Interviewer: What chemical problem does this site on Holliday junction resolvase pose?

Designer: Much of it is loop, mixing exposed backbone and basic side chains with small nonpolar patches. A binder must compensate for the water it strips from those polar groups.

Interviewer: The target sequence is: MGRSMRSAKAAGAKFERDVADYLAAKVDDRIDRRVKAGAKDRGDIGGVRLHGQRVVVECKNVATMSLPQWTREAQIEASNDGALVGVVVHKRHGTGDVGKQWVSMTLDDLVAILTGEKVVH

The starting minibinder, 88 residues long, is: SEELEKEIAEVANDVLNEADEKGYEDDPEKYFEGLAPLLLEETKPFFKSEEEARAFLKKRIDEYLNNPIYPDVAEFVLSVLREAVANQ

Modelled complex:
């Protein structure tokens, strides 16, 4: 019947929770979803660090891919947060296994991870 | 039409998330056994009968399983929903 009105917010919130729980279990038990504070400009998940530097994690659970938009959003949020890098964890359709979900970033983001320093242009 | 595409994407995402809870990635036929009834529920309003909707879906699922032309099952689902909506 009217199942097309199922909330995309609910699916997105569940995906964020699953990713945060996975990261808390595998990386650091202080990792959790961020509390929204009006301006949602610092990413979906807090407490992720790489050798003391912040990593912004943005989550996307949508059927239509938009990597340019998503990676730019994550990079802006990383800049706002003073983070080394921003990455996008996004739904891999066909599996519910959290560890098999995709992570997308630009090559500059990967260089920042590998060197510990943001690429400056 | 932009509103329609947004609704189609939301329906696709809901259907795909529910099918993924069944966790049959290693067995595509099992995955589509879970996906097909969900797609039927969303597509049958655009056909004269449930039987026509079932035939529509069976044909597309069989074709995709034999020759997966989309790199992602989400693109297949989006394609199927767009085609059903266009059928009236």

How are variants judged?

Designer: Against the parent, the best design so far. Every structure and effect on binding here is computed by a predictive model, not measured.

Interviewer: What happens with A9G, E10D and A74S together?

Designer: In binder helix 1, A9 grazes target A63 and T64, and E10 has no stable contact. In helix 4, A74 rests against target H93. Predicted affinity is higher, and all three substitutions carry forward. S74 now meets target A63, while the other two positions gain nothing. No single substitution can take the credit.

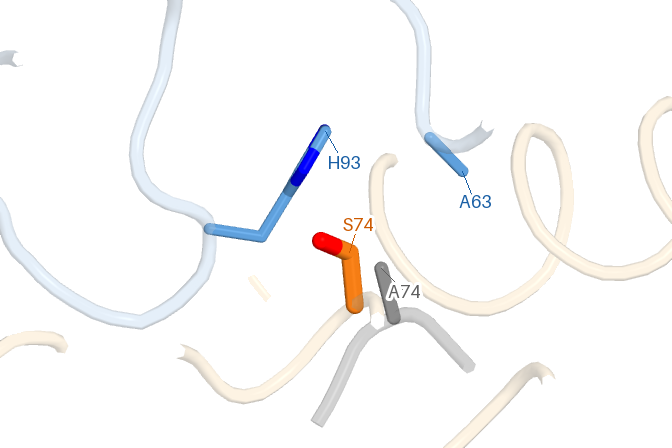
A74S beside target A63 and H93, with the old side chain gray, the new one orange and target residues blue. These views use one predicted model apiece and draw its polar contacts as dashes; the description keeps to bonds found in a majority of the models.

Interviewer: And G9T, D20Y and D26S?

Designer: G9 brushes target A63 and T64. D20, in helix 1, touches target H93 and hydrogen-bonds to the G94 backbone, while loop residue D26 holds target G94 through G96. Predicted affinity is about unchanged, so the parent stays. The pose shifts: Y20 reaches target K14, F15, D18 and K91, and S26 lets go. New contacts may offset lost ones.

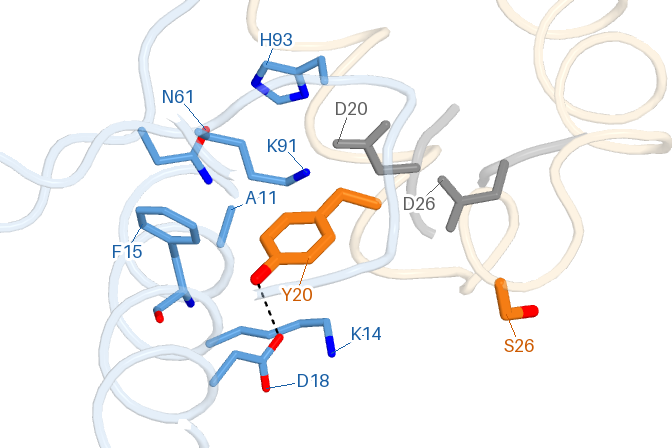
D20Y and D26S, with target K14, F15, D18, K91 and H93.

Interviewer: What about D20Y with E25Y and D26T?

Designer: Alongside D20 and D26, binder loop residue E25 lies against target G94 through G96, and it forms a salt bridge with target K91. This variant underperforms badly in silico and has no reliable pose. Removing three carboxylates near one target loop may be too much.

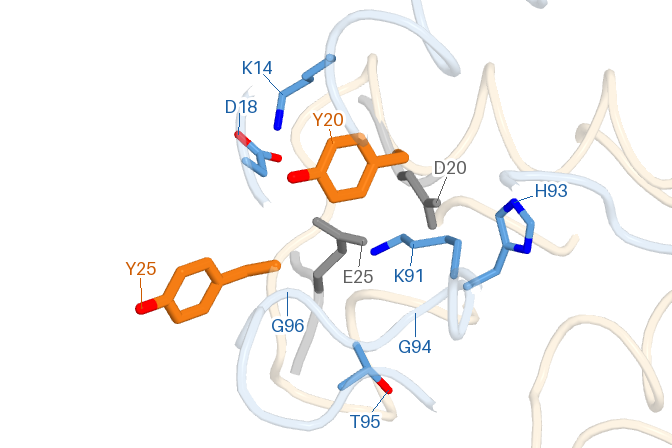
D20Y and E25Y laid onto the parent's pose, near target K91 and H93 through G96.

Interviewer: What does N13T do?

Designer: N13, in helix 1, hydrogen-bonds to the backbone of target A63. The substitution is expected to help, and it is kept. T13 preserves that bond and adds packing against target V62, plausibly because threonine offers both a hydroxyl and a methyl group. Binder E7 and L78 also gain contacts with target M1 and A63, respectively.

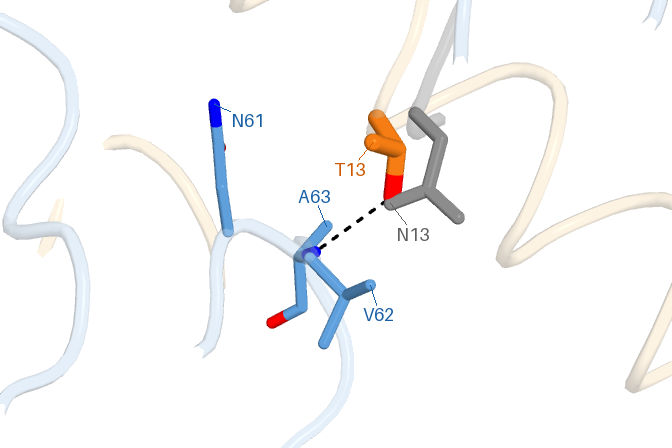
N13T with target N61, V62 and A63.

Interviewer: How about P37D?

Designer: P37, in helix 2, has no lasting target contact. Predicted affinity is lower. D37 has none either, so contacts don't explain the loss.

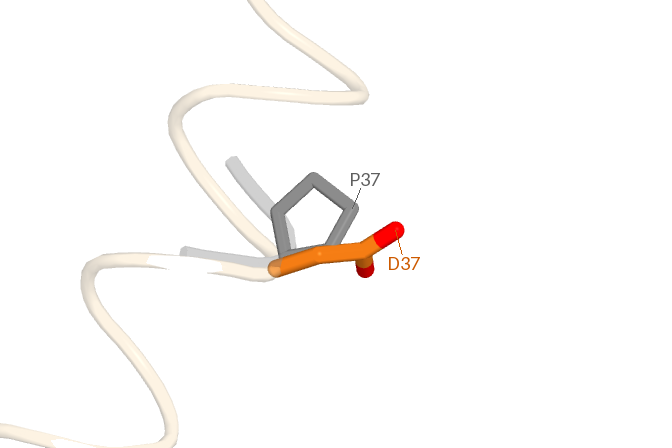
P37D, with no target residue near enough to draw.

Interviewer: And A12D?

Designer: A12, in helix 1, only skims target A63. The variant is expected to be a much weaker binder. No dependable pose emerges, perhaps because this spot cannot accommodate a larger, charged group.

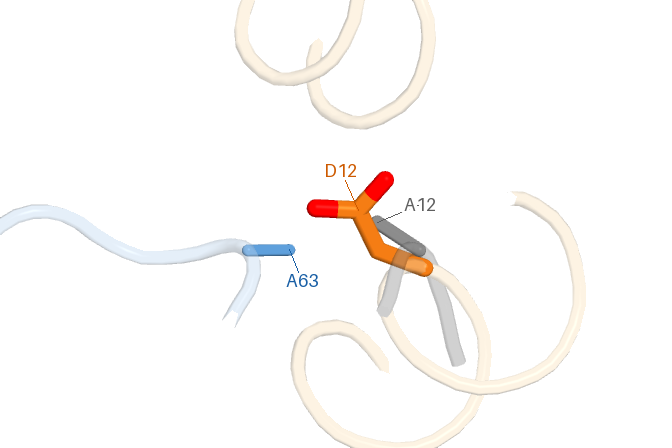
A12D with target A63.

Interviewer: What comes of D20N?

Designer: In this parent, D20 forms a salt bridge with target K91, besides contacting H93 and the G94 backbone. The variant underperforms in silico. N20 only grazes those three, although binder E25 picks up the salt bridge. Asparagine is similar in size, which suggests that the charge helps seat this side chain.

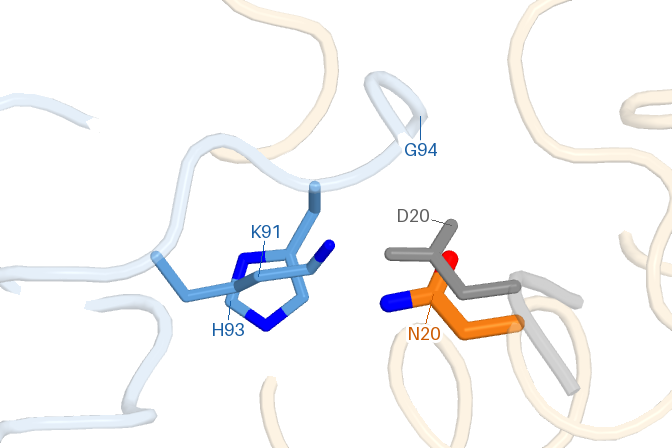
D20N with target K91, H93 and G94.

Interviewer: And the reversion S74A?

Designer: S74 sits against target A63. Predicted affinity holds roughly level, and the parent keeps serine. Alanine makes the same contact, and binder L16 joins it there, so the hydroxyl seems dispensable.

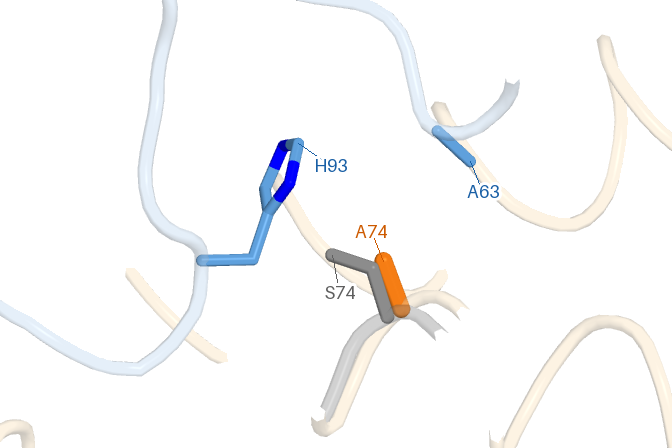
S74A with target A63 and H93.

Interviewer: What about D20T?

Designer: It replaces the same aspartate, which engages target K91, H93 and G94. The substitution is expected to hurt. T20 scarcely reaches target K91 and H93, and new bonds from binder E25 apparently don't compensate. As with asparagine, a small neutral side chain seems a poor stand-in.

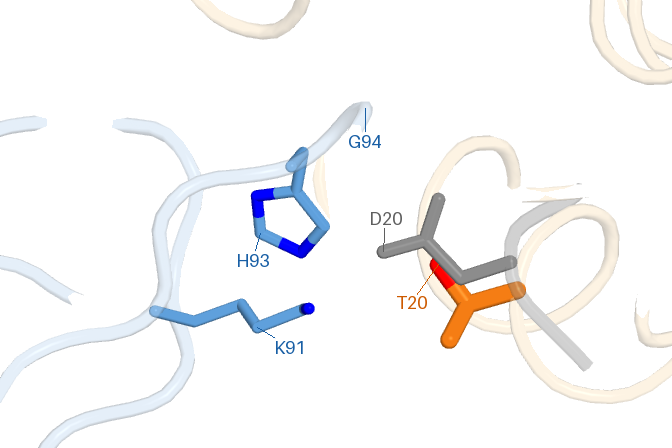
D20T with target K91, H93 and G94.

Interviewer: How do G9F, A12V and D72Y fare?

Designer: The old contacts are all light: G9 with target A63 and T64, A12 with target A63, and loop residue D72 with target R92, H93 and W102. Predicted affinity is far lower, with no trustworthy pose. Added bulk may prevent close approach, though the blame can't be divided.

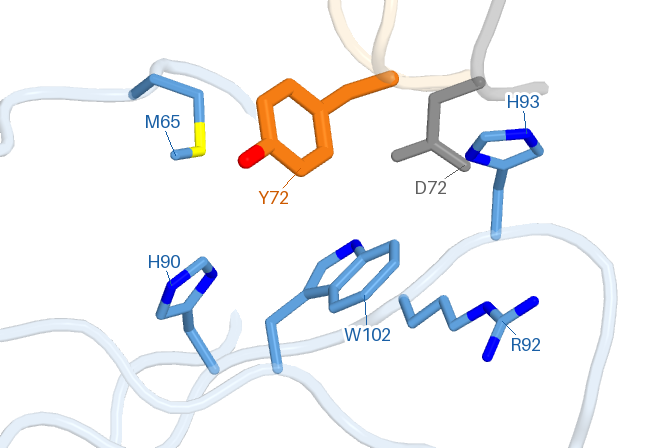
D72Y with target R92, H93 and W102.

Interviewer: And D14Y, E42V and L78A?

Designer: D14 in helix 1 leans on target R3, E42 in helix 2 brushes target M1, and L78 in helix 4 meets target A63. In silico, the variant underperforms by a wide margin. Y14 lies against target S4 and S7, while V42 and A78 make no steady contact. Losing acids near an arginine could contribute, as could trimming the leucine.

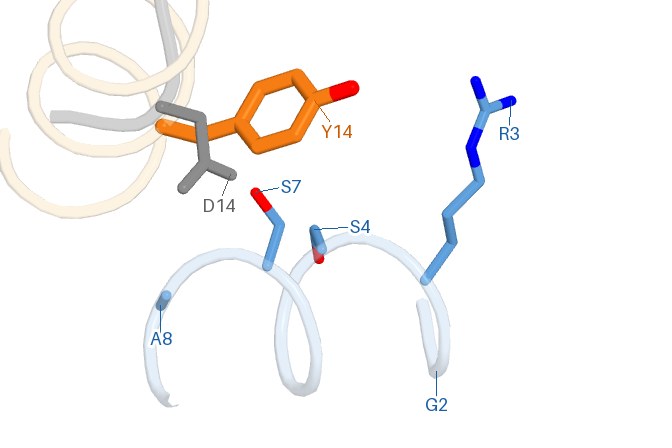
D14Y with target R3, S4 and S7.

Interviewer: What happens with L16E?

Designer: L16, in helix 1, presses against target H93. A far weaker binder is expected. E16 still touches that histidine and even hydrogen-bonds to it, but binder E25 and L78 lose packing against target G94 and A63, respectively. The bond probably doesn't repay the cost of partly burying a charge.

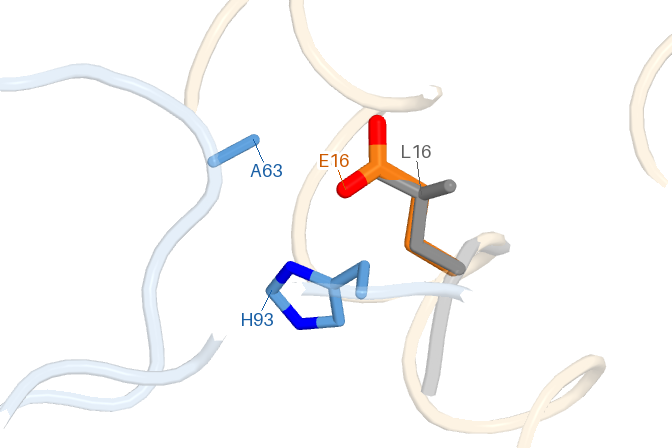
L16E with target A63 and H93.

Interviewer: And D26K?

Designer: D26 shares a backbone-to-backbone hydrogen bond with target G94. Predicted affinity is lower. K26 loses contact, and binder L78 leaves target A63. Lysine has the same backbone groups, so its length or charge may displace the binder's loop.

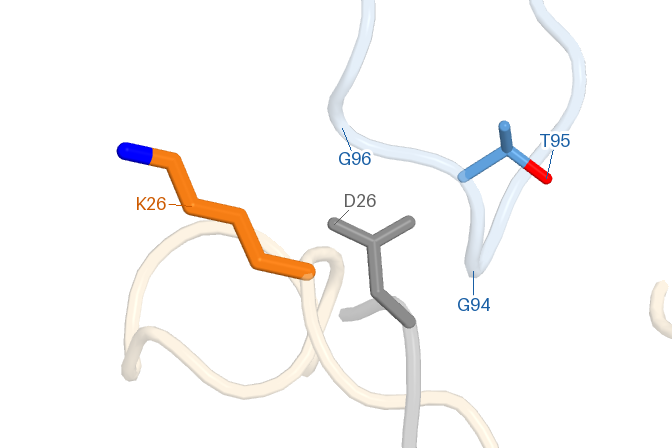
D26K with target G94, T95 and G96.

Interviewer: What about E42D?

Designer: E42 just reaches target M1. The variant performs much like the parent in silico and isn't kept. D42 forms a salt bridge with target R3, but such a pair may add little if exposed to water.

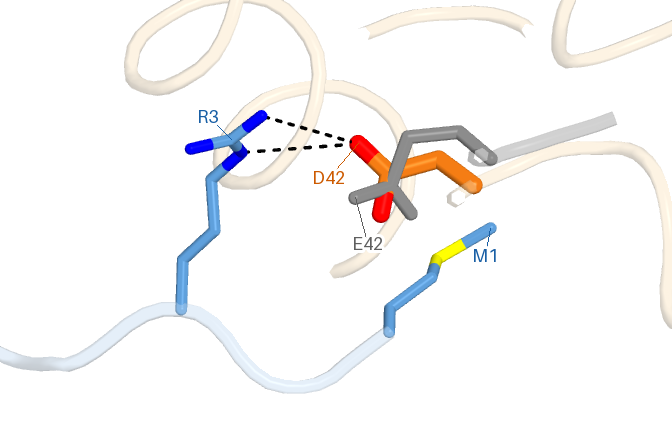
E42D with target M1 and R3.

Interviewer: How does N17S fare?

Designer: N17, in helix 1, touches target A11 and hydrogen-bonds to target N61 and H93. The variant outperforms the parent in silico and replaces it. S17 rests against target S7. Binder D10 gains contact with target M5, binder D14 with the target A8 backbone, and binder V15 with target R3, although binder D20 loses its salt bridge. The smaller side chain may let helix 1 settle against the target's N-terminal segment.

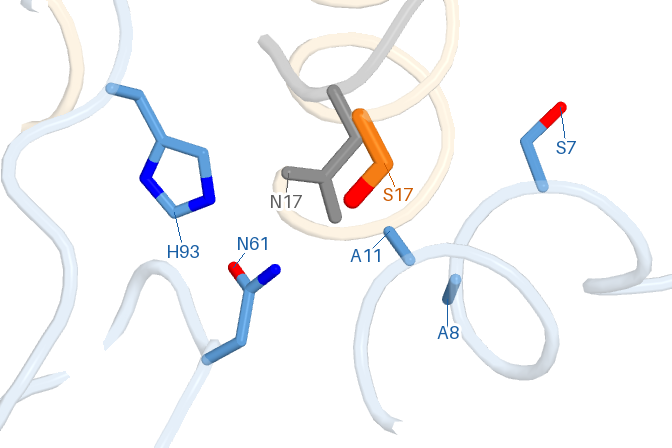
N17S with target S7, A8, A11, N61 and H93.

Interviewer: And I8F?

Designer: I8, in helix 1, lightly touches target M1. The substitution is expected to hurt greatly. F8 packs more fully against that methionine and binder D20 regains its salt bridge, but contacts with target M5, A8 and H93 are lost. The ring may push the helix out of position.

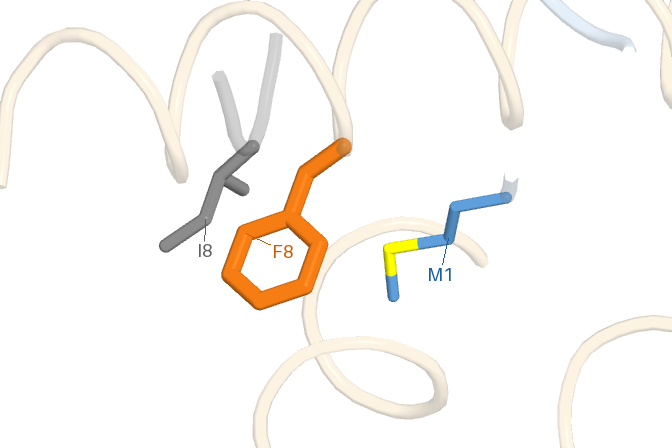
I8F with target M1.

Interviewer: Which design comes out best?

Designer: The one carrying A9G, E10D, N13T, N17S and A74S, with a confidently modelled interface and far higher predicted affinity than the start. Its sequence is: SEELEKEIGDVATDVLSEADEKGYEDDPEKYFEGLAPLLLEETKPFFKSEEEARAFLKKRIDEYLNNPIYPDVSEFVLSVLREAVANQ

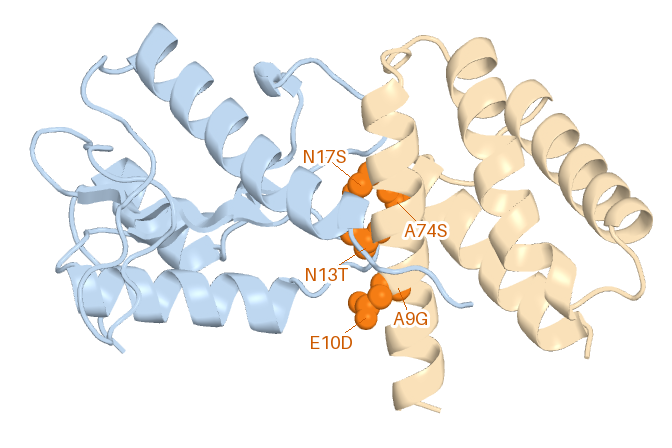
The final complex, with the target pale blue, the binder pale orange and side chains that differ from the start as orange spheres.

Interviewer: So what does this target want from a binder?

Designer: The predictions favor a closely fitting helix 1, with threonine at 13 against target V62 and A63, nonpolar leucine at 16 against target H93, and a small serine at 17. Acids flank that center. Binder D14, E18 and E42 pair with target R3, and D14 also bonds to the backbone of target R6 through A8. Binder D20, E25 and D26 hold the target loop from K91 to G96.

They disfavor acids at binder positions 12, 16 and 37, an aromatic ring at 8, small neutral replacements at 20 and lysine at 26. Bulk at 9, 12 and 72 is disfavored in combination. An extra contact doesn't guarantee higher predicted affinity, because the fit of the whole interface matters.